# Designing a minibinder against a DUF1801 domain-containing protein

The target is a DUF1801 domain-containing protein from Chloroflexota, and its binding site poses a mixed chemical problem. Greasy and aromatic side chains lie close to acidic and basic ones, on strands, helices and loops together. A binder has to cover the first kind without stranding the second. The starting point is a 70-residue minibinder whose placement on the target is too uncertain to read contacts from. Each round tests one or more swaps on the parent sequence, the best design so far. All structures and outcomes here are computed, not measured.

Target sequence: MSREPGDGLKRENIYEVWGDLVENAAAAAPALIHAIYAALQEAHLAEYFNCREEYARHDGRPFLVLQWGSFEAHIDARPFGRHLDVYGILTIRRGLLDHPDPAVRIASLEGWERRDLQIFQTILKHAMEEALDALDEGRLL

Starting binder sequence: HELAITVVLASFDSYEDFLREFAKQYVKKAKEILRKDGGDPLSEEQERRIVKRALNHYDAILRFAFDDDD

Predicted structure:
Amino acid sequence: MSREPGDGLKRENIYEVWGDLVENAAAAAPALIHAIYAALQEAHLAEYFNCREEYARHDGRPFLVLQWGSFEAHIDARPFGRHLDVYGILTIRRGLLDHPDPAVRIASLEGWERRDLQIFQTILKHAMEEALDALDEGRLL
Amino acid sequence: HELAITVVLASFDSYEDFLREFAKQYVKKAKEILRKDGGDPLSEEQERRIVKRALNHYDAILRFAFDDDD
Repeated sequence: MSREPGDGLKRENIYEVWGDLVENAAAAAPALIHAIYAALQEAHLAEYFNCREEYARHDGRPFLVLQWGSFEAHIDARPFGRHLDVYGILTIRRGLLDHPDPAVRIASLEGWERRDLQIFQTILKHAMEEALDALDEGRLL
Repeated sequence: HELAITVVLASFDSYEDFLREFAKQYVKKAKEILRKDGGDPLSEEQERRIVKRALNHYDAILRFAFDDDD
């Protein structure tokens, strides 16, 4: 059970990190996470991915944990001064017999696994961008 | 709204290079925000401080996320 953003992830499994720094939006952190979650639910995406809100133990801040097969992502939004730092970390979880070098493991992905990875990336980034559009347009209240 | 920062670990030889690139893109975005407030271009010292803060910030997030580095 995740208690903080990134709990259970390993550095050697990180495939990609993405994000943005949003001007004067520090107060919108919970609303942004809820909006991303809602966007992921909209097309029944939660029926394909395990997608859940978690709450950070140290400050009660919501963040997202998403799991699909070997892929796991955490999406978090935290204040940076008066600004909002929003980011996602995508990992490819390895088994005990997998090669320890991430580049070798990624090179060993089968074609269908690479396609699934691209789908996962696209869905997560799109949901984040949709929620950020709503924030920019003042629709998150 | 396009995400301003995207860094893929597989493109780098080391975790440190990966973090440095993420911090670099973070600093680029932070500079855009500060310049929008109508201030002068950042001095070398101000930029150095922002880079140092960004490196510490993201390393701390990633350390916080991975309990084996406590």

## 1. His1→Arg, Leu9→Val, Arg53→Ala

This round changes two loop residues, His1→Arg and Leu9→Val, and one in the second helix, Arg53→Ala. Predicted binding is essentially unchanged, and the parent sequence stays. Neither model places the binder reliably, so no contact can be compared. Arg1 keeps a basic character, Val9 is a slightly smaller greasy residue, and Ala53 gives up a charge, but what each does at the interface remains open.

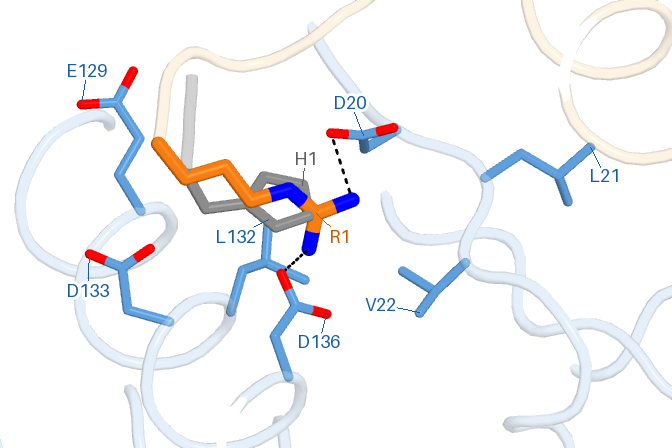
His1→Arg on the binder, with the old side chain gray, the new one orange and target residues, including Asp20, Leu132, Asp133 and Asp136, blue. Each close-up shows one of several predicted models, with close polar atoms joined by dashes; the text follows the consensus of the predictions, so the two can differ.

## 2. Lys29→Phe, Ile61→Val

Lys29→Phe falls in the first helix and Ile61→Val in the second. The pair ranks worse than the parent sequence, which is kept. One swap trades a positive charge for a bulky aromatic ring; the other merely trims a greasy side chain. With no dependable placement before or after, the contacts cannot say which matters.

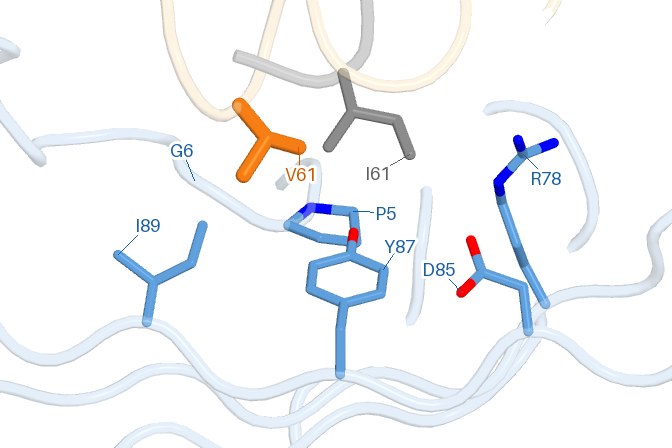
Ile61→Val on the binder, near target residues Arg78, Asp85, Tyr87 and Ile89.

## 3. His1→Arg, Leu9→Val

The two loop swaps of round 1 return without the change at Arg53. The prediction again shows no real difference, so the parent sequence stands. The placement is still unclear, and there are no contacts to explain the result. Leaving Arg53 in place makes no visible difference to the ranking here.

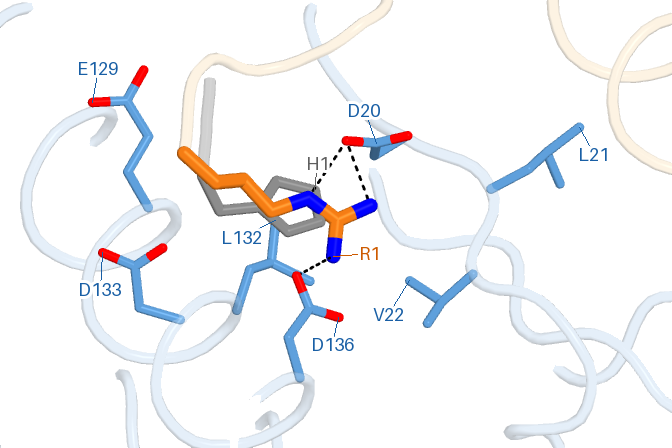
His1→Arg on the binder, with target residues Asp20, Leu132, Asp133 and Asp136 among those drawn.

## 4. Phe22→Val, Ile61→Val, Phe64→Glu

Phe22→Val is in the first helix; Ile61→Val and Phe64→Glu are in the second. The trio comes out ahead in the prediction and becomes the parent sequence. The binder's placement is now readable: Val22 rests against the target's Val17, Val61 makes only marginal contact with Ile89, and Glu64 has no lasting partner. A smaller greasy residue at 22 plausibly suits Val17, but the three swaps are not separated.

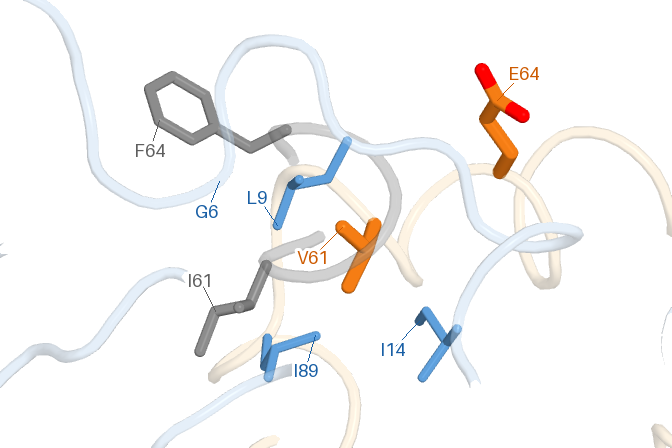
Ile61→Val and Phe64→Glu, with the old binder laid onto the new pose, near target residues Leu9, Ile14 and Ile89.

## 5. Leu19→Asp

A single swap, Leu19→Asp, puts an acid in the first helix. It is predicted to destabilize the complex severely, and the parent sequence is retained. Leu19 has no lasting target contact beforehand, and with Asp19 the placement becomes unreliable. The interface contacts therefore don't explain the drop; a charge replacing a greasy side chain may instead disturb the binder's own packing.

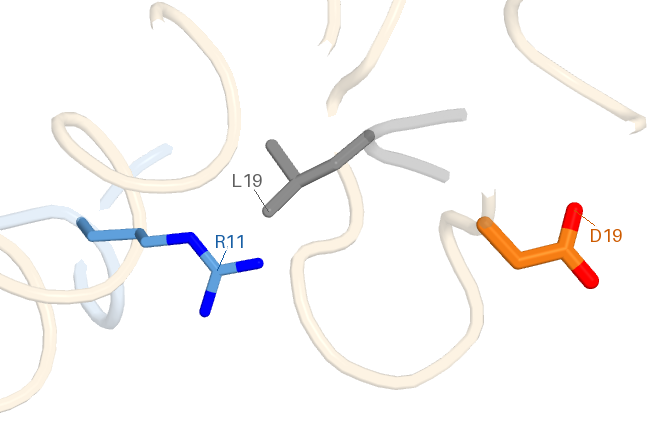
Leu19→Asp, with the variant laid onto the earlier design's pose, near target residue Arg11.

## 6. Ile5→Val, Asp67→Gly

Ile5→Val lies in the binder's strand, Asp67→Gly in a loop near the end of the chain. Predicted binding stays level, so neither swap is carried forward. Both Ile5 and Val5 pair backbone to backbone with the target's Gly19, and Val5 also touches Trp18. Position 67 has no lasting contact either way. Nearby, Ala4 gains contact with Asp20, while the backbone of His57 loses a hydrogen bond to Arg78. Similar greasy character at position 5 probably explains the small effect.

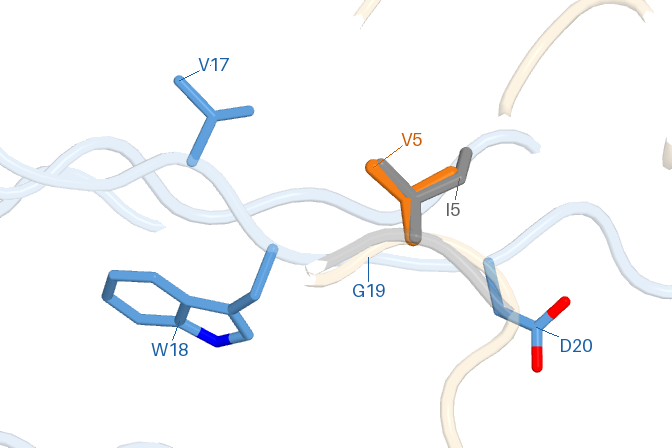
Ile5→Val on the binder, near target residues Val17, Trp18, Gly19 and Asp20.

## 7. Leu3→Glu, Leu9→Ile, Glu16→Phe

Leu3→Glu and Leu9→Ile sit in loops, and Glu16→Phe in the first helix. The modelled interface deteriorates sharply, and the parent sequence remains. There, Leu3 lies among the target's Trp18, Gly19, Lys125, Met128 and Glu129; Leu9 pairs through its backbone with Tyr15 and touches Pro102; Glu16 only grazes Arg11. The new model loses a reliable placement. Putting an acid where Leu3 meets Trp18 and Met128 is a likely cost, though the swaps come together.

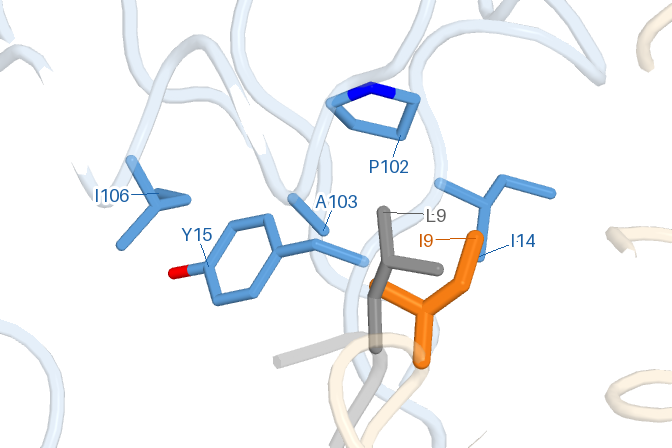
Leu9→Ile on the binder, near target residues Ile14, Tyr15, Pro102, Ala103 and Ile106.

## 8. Leu9→Val, Ala10→Glu, Asp37→Gln, Ala54→Met

Four swaps are combined: Leu9→Val and Ala10→Glu in a loop, Asp37→Gln in the first helix, and Ala54→Met in the second. Predicted binding is stronger, and all four enter the parent sequence. Val9 keeps its backbone pairing with the target's Tyr15 but loses Pro102. Glu10 touches Tyr15 and Ile106 and forms a salt bridge with Arg114. Asp37 gives up a salt bridge with Arg82; Gln37 instead hydrogen-bonds to Glu23, Asn24 and Arg82. Met54 gains contact with Phe80, where its longer greasy side chain may help. No one swap can claim the gain.

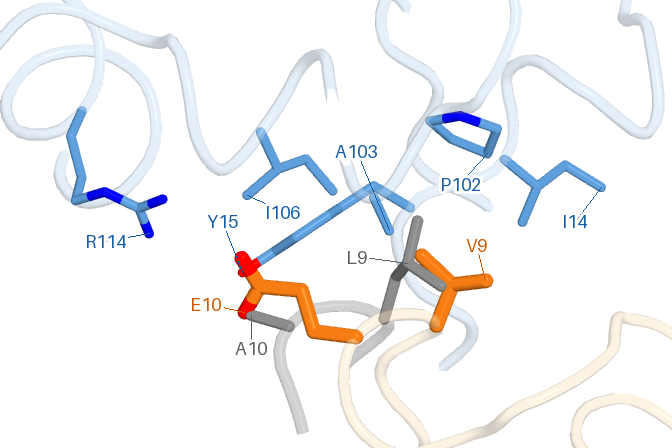
Leu9→Val and Ala10→Glu on the binder, near target residues Tyr15, Pro102, Ile106 and Arg114.

## 9. Val7→Leu, Val8→Lys, Arg53→Ala

Val7→Leu and Val8→Lys are neighbors in the strand, while Arg53→Ala is in the second helix. The set ranks better and becomes the parent sequence. Leu7 preserves backbone pairing with the target's Val17 and adds side-chain contact. Lys8 stays beside Glu16 but leaves Tyr15, and Ala53 drops a faint contact with Phe80. Opposite charges at Lys8 and Glu16 may contribute, although the swaps are not tested apart.

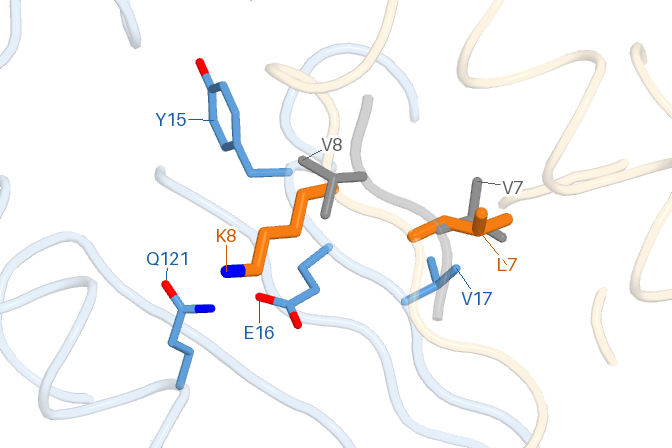
Val7→Leu and Val8→Lys on the binder, near target residues Tyr15, Glu16, Val17 and Gln121.

## 10. Ile33→His, Gln37→His, Val61→Trp, Glu64→Gln

Ile33→His and Gln37→His are in the first helix, Val61→Trp and Glu64→Gln in the second. Together they come out far behind in the prediction, leaving the parent sequence unchanged. Ile33 touches the target's Leu21, Phe80 and Asp85, whereas His33 turns to His83. Gln37 loses a hydrogen bond to the backbone of Phe80. Trp61 trades Ile89 for Arg11 while keeping Ile14, and Gln64 loses the salt bridge that Glu64 makes with Arg11. Removing that negative charge is one plausible cost among several.

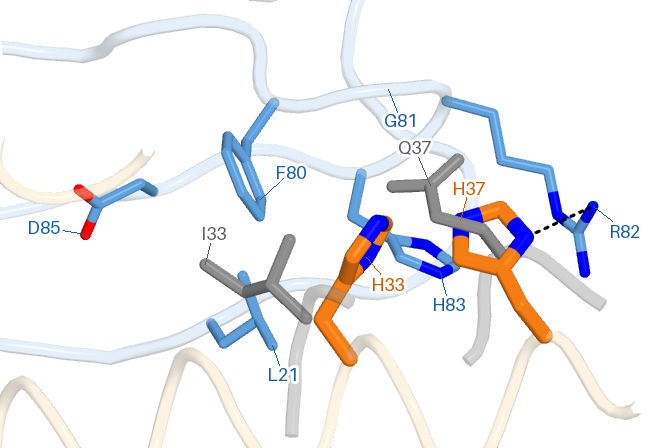
Ile33→His and Gln37→His on the binder, near target residues Leu21, Phe80, Arg82, His83 and Asp85.

## 11. His1→Ile, Ile50→Met, His57→Asp, Glu64→Ser

His1→Ile is at the start of the chain; Ile50→Met, His57→Asp and Glu64→Ser are in the second helix. The modelled interface deteriorates, and the parent sequence is kept. Ile1 loses side-chain hydrogen bonds to the target's Asp20 and Asp136 but keeps a backbone one to Asp133. Met50 loses a faint touch on Phe80. Asp57 gains a salt bridge with Arg78, while Ser64 gives up the one with Arg11. A greasy residue among acids at position 1 may weigh against the set.

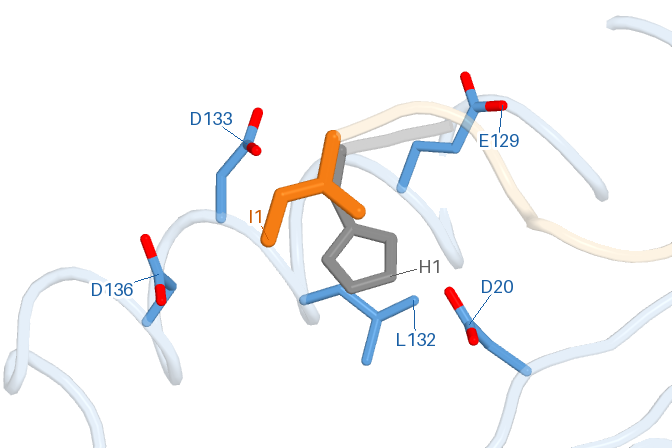
His1→Ile on the binder, near target residues Asp20, Glu129, Leu132, Asp133 and Asp136.

## 12. Asp67→Gly

Asp67→Gly is now tested alone in its loop. Predicted binding is weaker, so Asp67 stays in the parent sequence. Neither residue has a lasting target contact. Elsewhere, Tyr26 gains contacts with the target's Asp20 and Asp85, including a hydrogen bond to the Asp20 backbone; Leu3 loses Met128 and Tyr58 loses Tyr87. These mixed shifts don't explain the result.

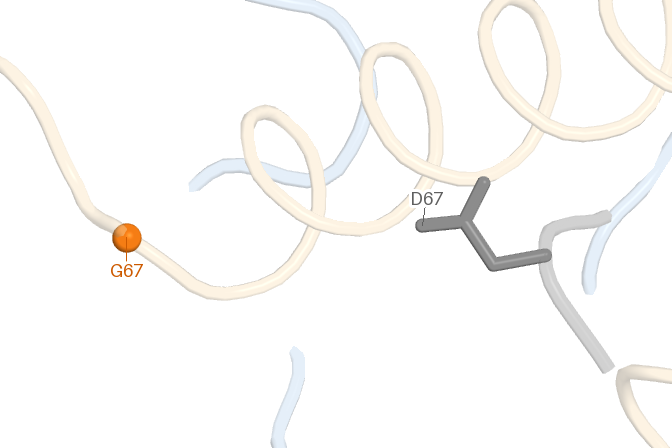
Asp67→Gly, with the old binder laid onto the new pose and no target residue close enough to be drawn.

## 13. His1→Arg, Ile5→Val

His1→Arg in the loop is joined by Ile5→Val in the strand. The pair is predicted to destabilize the complex, and the parent sequence holds. Arg1 forms salt bridges with the target's Asp20 and Asp136 and keeps its backbone hydrogen bond to Asp133. Val5 still pairs with Gly19 through its backbone, but its side chain no longer touches it. That smaller side chain may cost something; even so, the favorable charges at Arg1 do not lift the pair.

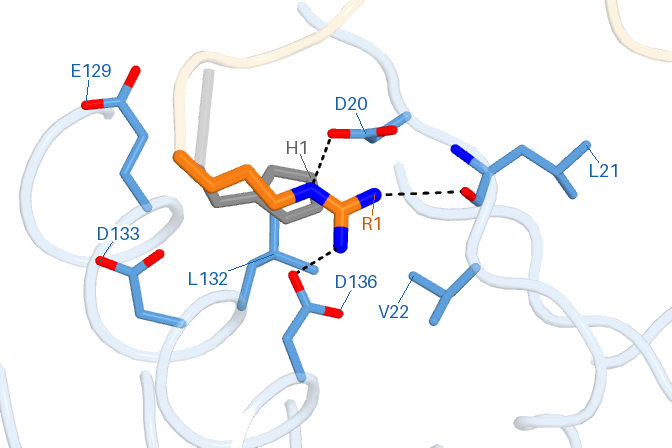
His1→Arg on the binder, near target residues Asp20, Leu132, Asp133 and Asp136.

## 14. Asp69→Leu

One loop swap near the chain's end, Asp69→Leu, replaces an acid with a greasy residue. It ranks worse, and Asp69 remains in the parent sequence. Neither side chain has a lasting target contact, and the one notable change is a new hydrogen bond from Gln37 to the target's His83. The contacts leave the loss unexplained.

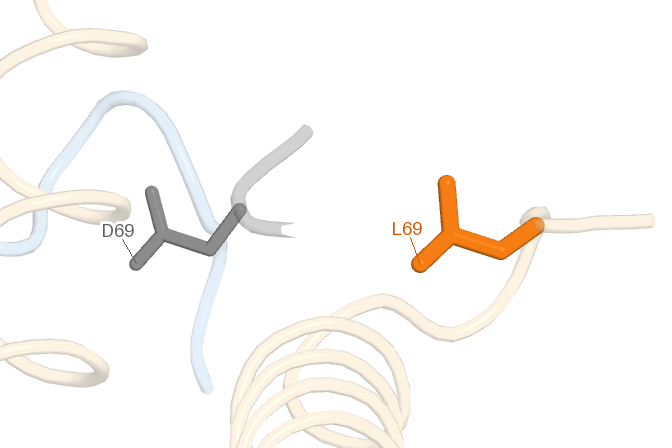
Asp69→Leu, with the old binder laid onto the new pose and no target residue close enough to be drawn.

## 15. Lys29→Val, Tyr58→Trp

Lys29→Val is in the first helix and Tyr58→Trp in the second. The modelled interface improves, and both swaps join the parent sequence. Lys29 has a salt bridge with the target's Asp85 and hydrogen bonds to the backbone of Asp20 and Val86; Val29 keeps only contact with Leu21. Trp58 retains Tyr87 and a hydrogen bond to Asp85, and adds Val17. Its larger aromatic surface may help offset the lost lysine contacts, though the swaps are not separated.

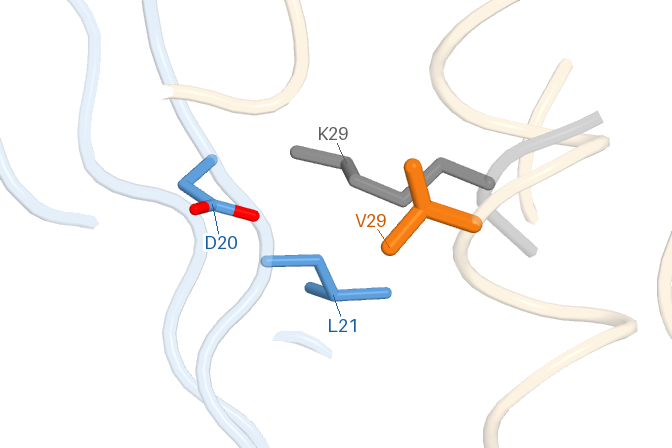
Lys29→Val, with the old binder laid onto the new pose, near target residues Asp20 and Leu21.

## 16. Tyr15→Val

The only swap is Tyr15→Val, in the first helix. Predicted binding is far stronger, and Val15 enters the parent sequence. The binder's Tyr15 touches the target's Arg11, Glu12, Ile14 and Pro102 and hydrogen-bonds to the Arg11 backbone; Val15 keeps only Arg11 and Ile14. Elsewhere, Glu64 gains a salt bridge with Arg61, and Ala65 pairs with Leu9 through its backbone. A small greasy side chain may simply fit better here, despite making fewer contacts.

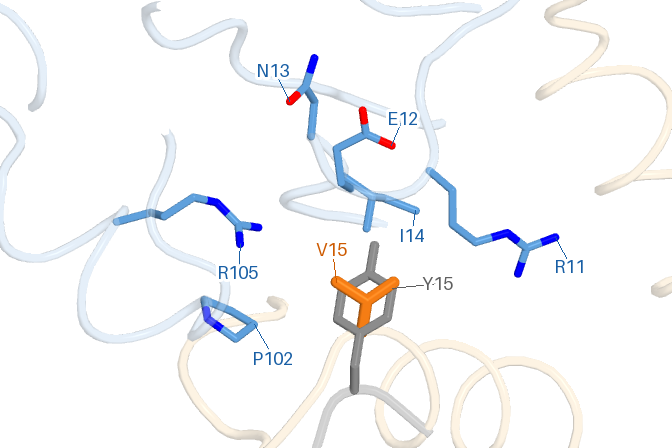
Tyr15→Val on the binder, near target residues Arg11, Glu12, Ile14, Pro102 and Arg105.

## 17. His1→Arg, Ala4→Thr, Leu7→Gly, Phe66→Asp

His1→Arg is in the loop, Ala4→Thr and Leu7→Gly in the strand, and Phe66→Asp in the second helix. This set ranks far worse, so the parent sequence stays. Arg1 makes salt bridges with the target's Asp20 and Asp136, and Thr4 gains a hydrogen bond to Asp20. Gly7 keeps its backbone pairing with Val17. Phe66, however, touches Leu9, Lys10 and Arg11, and Asp66 keeps none of them. Losing that aromatic surface is a likely contributor, not a proven one.

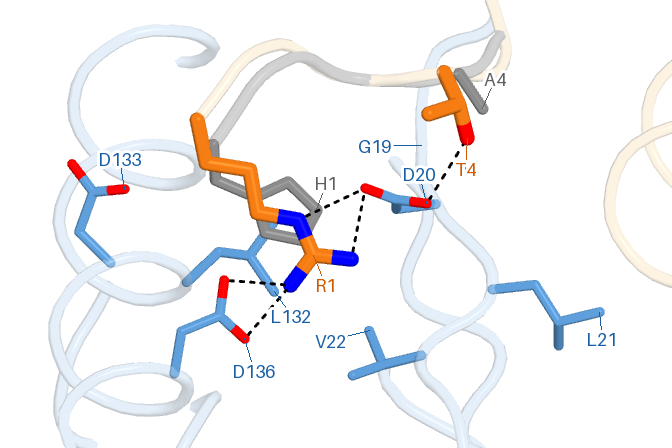
His1→Arg and Ala4→Thr on the binder, near target residues Gly19, Asp20, Leu132, Asp133 and Asp136.

## 18. Leu7→Val, Val15→Tyr

Leu7→Val in the strand accompanies Val15→Tyr in the first helix. The pair comes out far behind in the prediction, and the parent sequence is unchanged. Val7 keeps backbone pairing with the target's Val17. Tyr15 gains hydrogen bonds to Arg105 and the Glu12 backbone, and touches Pro102, but loses Arg11. Since round 16 isolates the opposite swap at position 15, the bulkier tyrosine probably accounts for much of the loss.

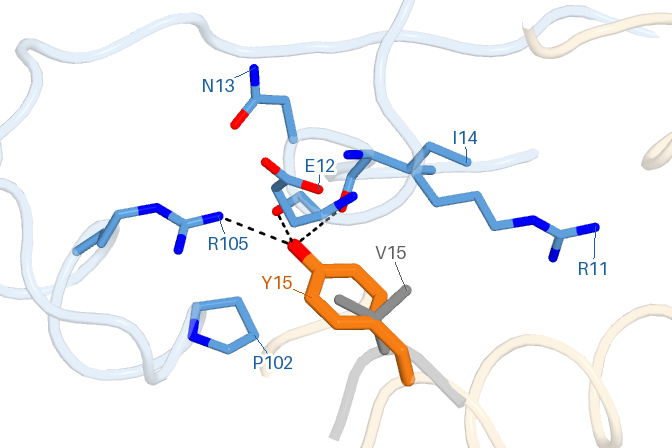
Val15→Tyr on the binder, near target residues Arg11, Glu12, Ile14, Pro102 and Arg105.

## The final design

The best design overall is the one set in round 16. It ranks far better than the starting sequence, with a confidently modelled interface.

Final binder sequence: HELAITLKVESFDSVEDFLREVAKQYVKVAKEILRKQGGDPLSEEQERRIVKAMLNHWDAVLREAFDDDD

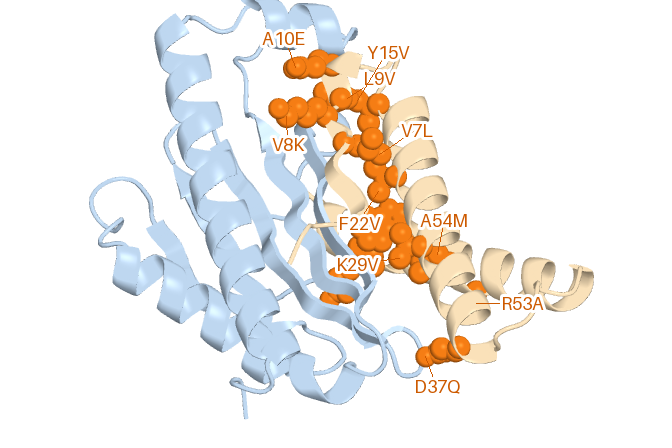
The whole final complex, with the target pale blue, the binder pale orange and the side chains that differ from the start shown as orange spheres.

## What this target wants from a binder

The predictions favor a binder strand that pairs through its backbone with the target's Val17 and Gly19, with position 9 extending the pairing to Tyr15. Greasy side chains suit positions 3 and 5, and Leu7 belongs to a favorable set. At position 1, histidine reaches the acids Asp20 and Asp136; arginine does too, but no set containing it ranks better.

On the helices, the clearest lesson is position 15, which favors small, greasy valine over tyrosine. Val22, Val29, Ile33, Met54, Trp58 and Phe66 supply greasy or aromatic contact, though their individual contributions are not isolated. Glu64 suits the nearby arginines, and both sets that replace it rank worse. Lys36 and Gln37 offer polar partners to Glu23.

The predictions advise against an acid at position 19, the clearest single loss. Acids at 3 and 66 appear only in sets that fall far behind, so caution there is reasonable but unproven. Asp67 and Asp69 are best left alone in this background, even though their contacts give no reason. Above all, adding contacts is not enough: a residue can gain hydrogen bonds or salt bridges in a design that still ranks worse.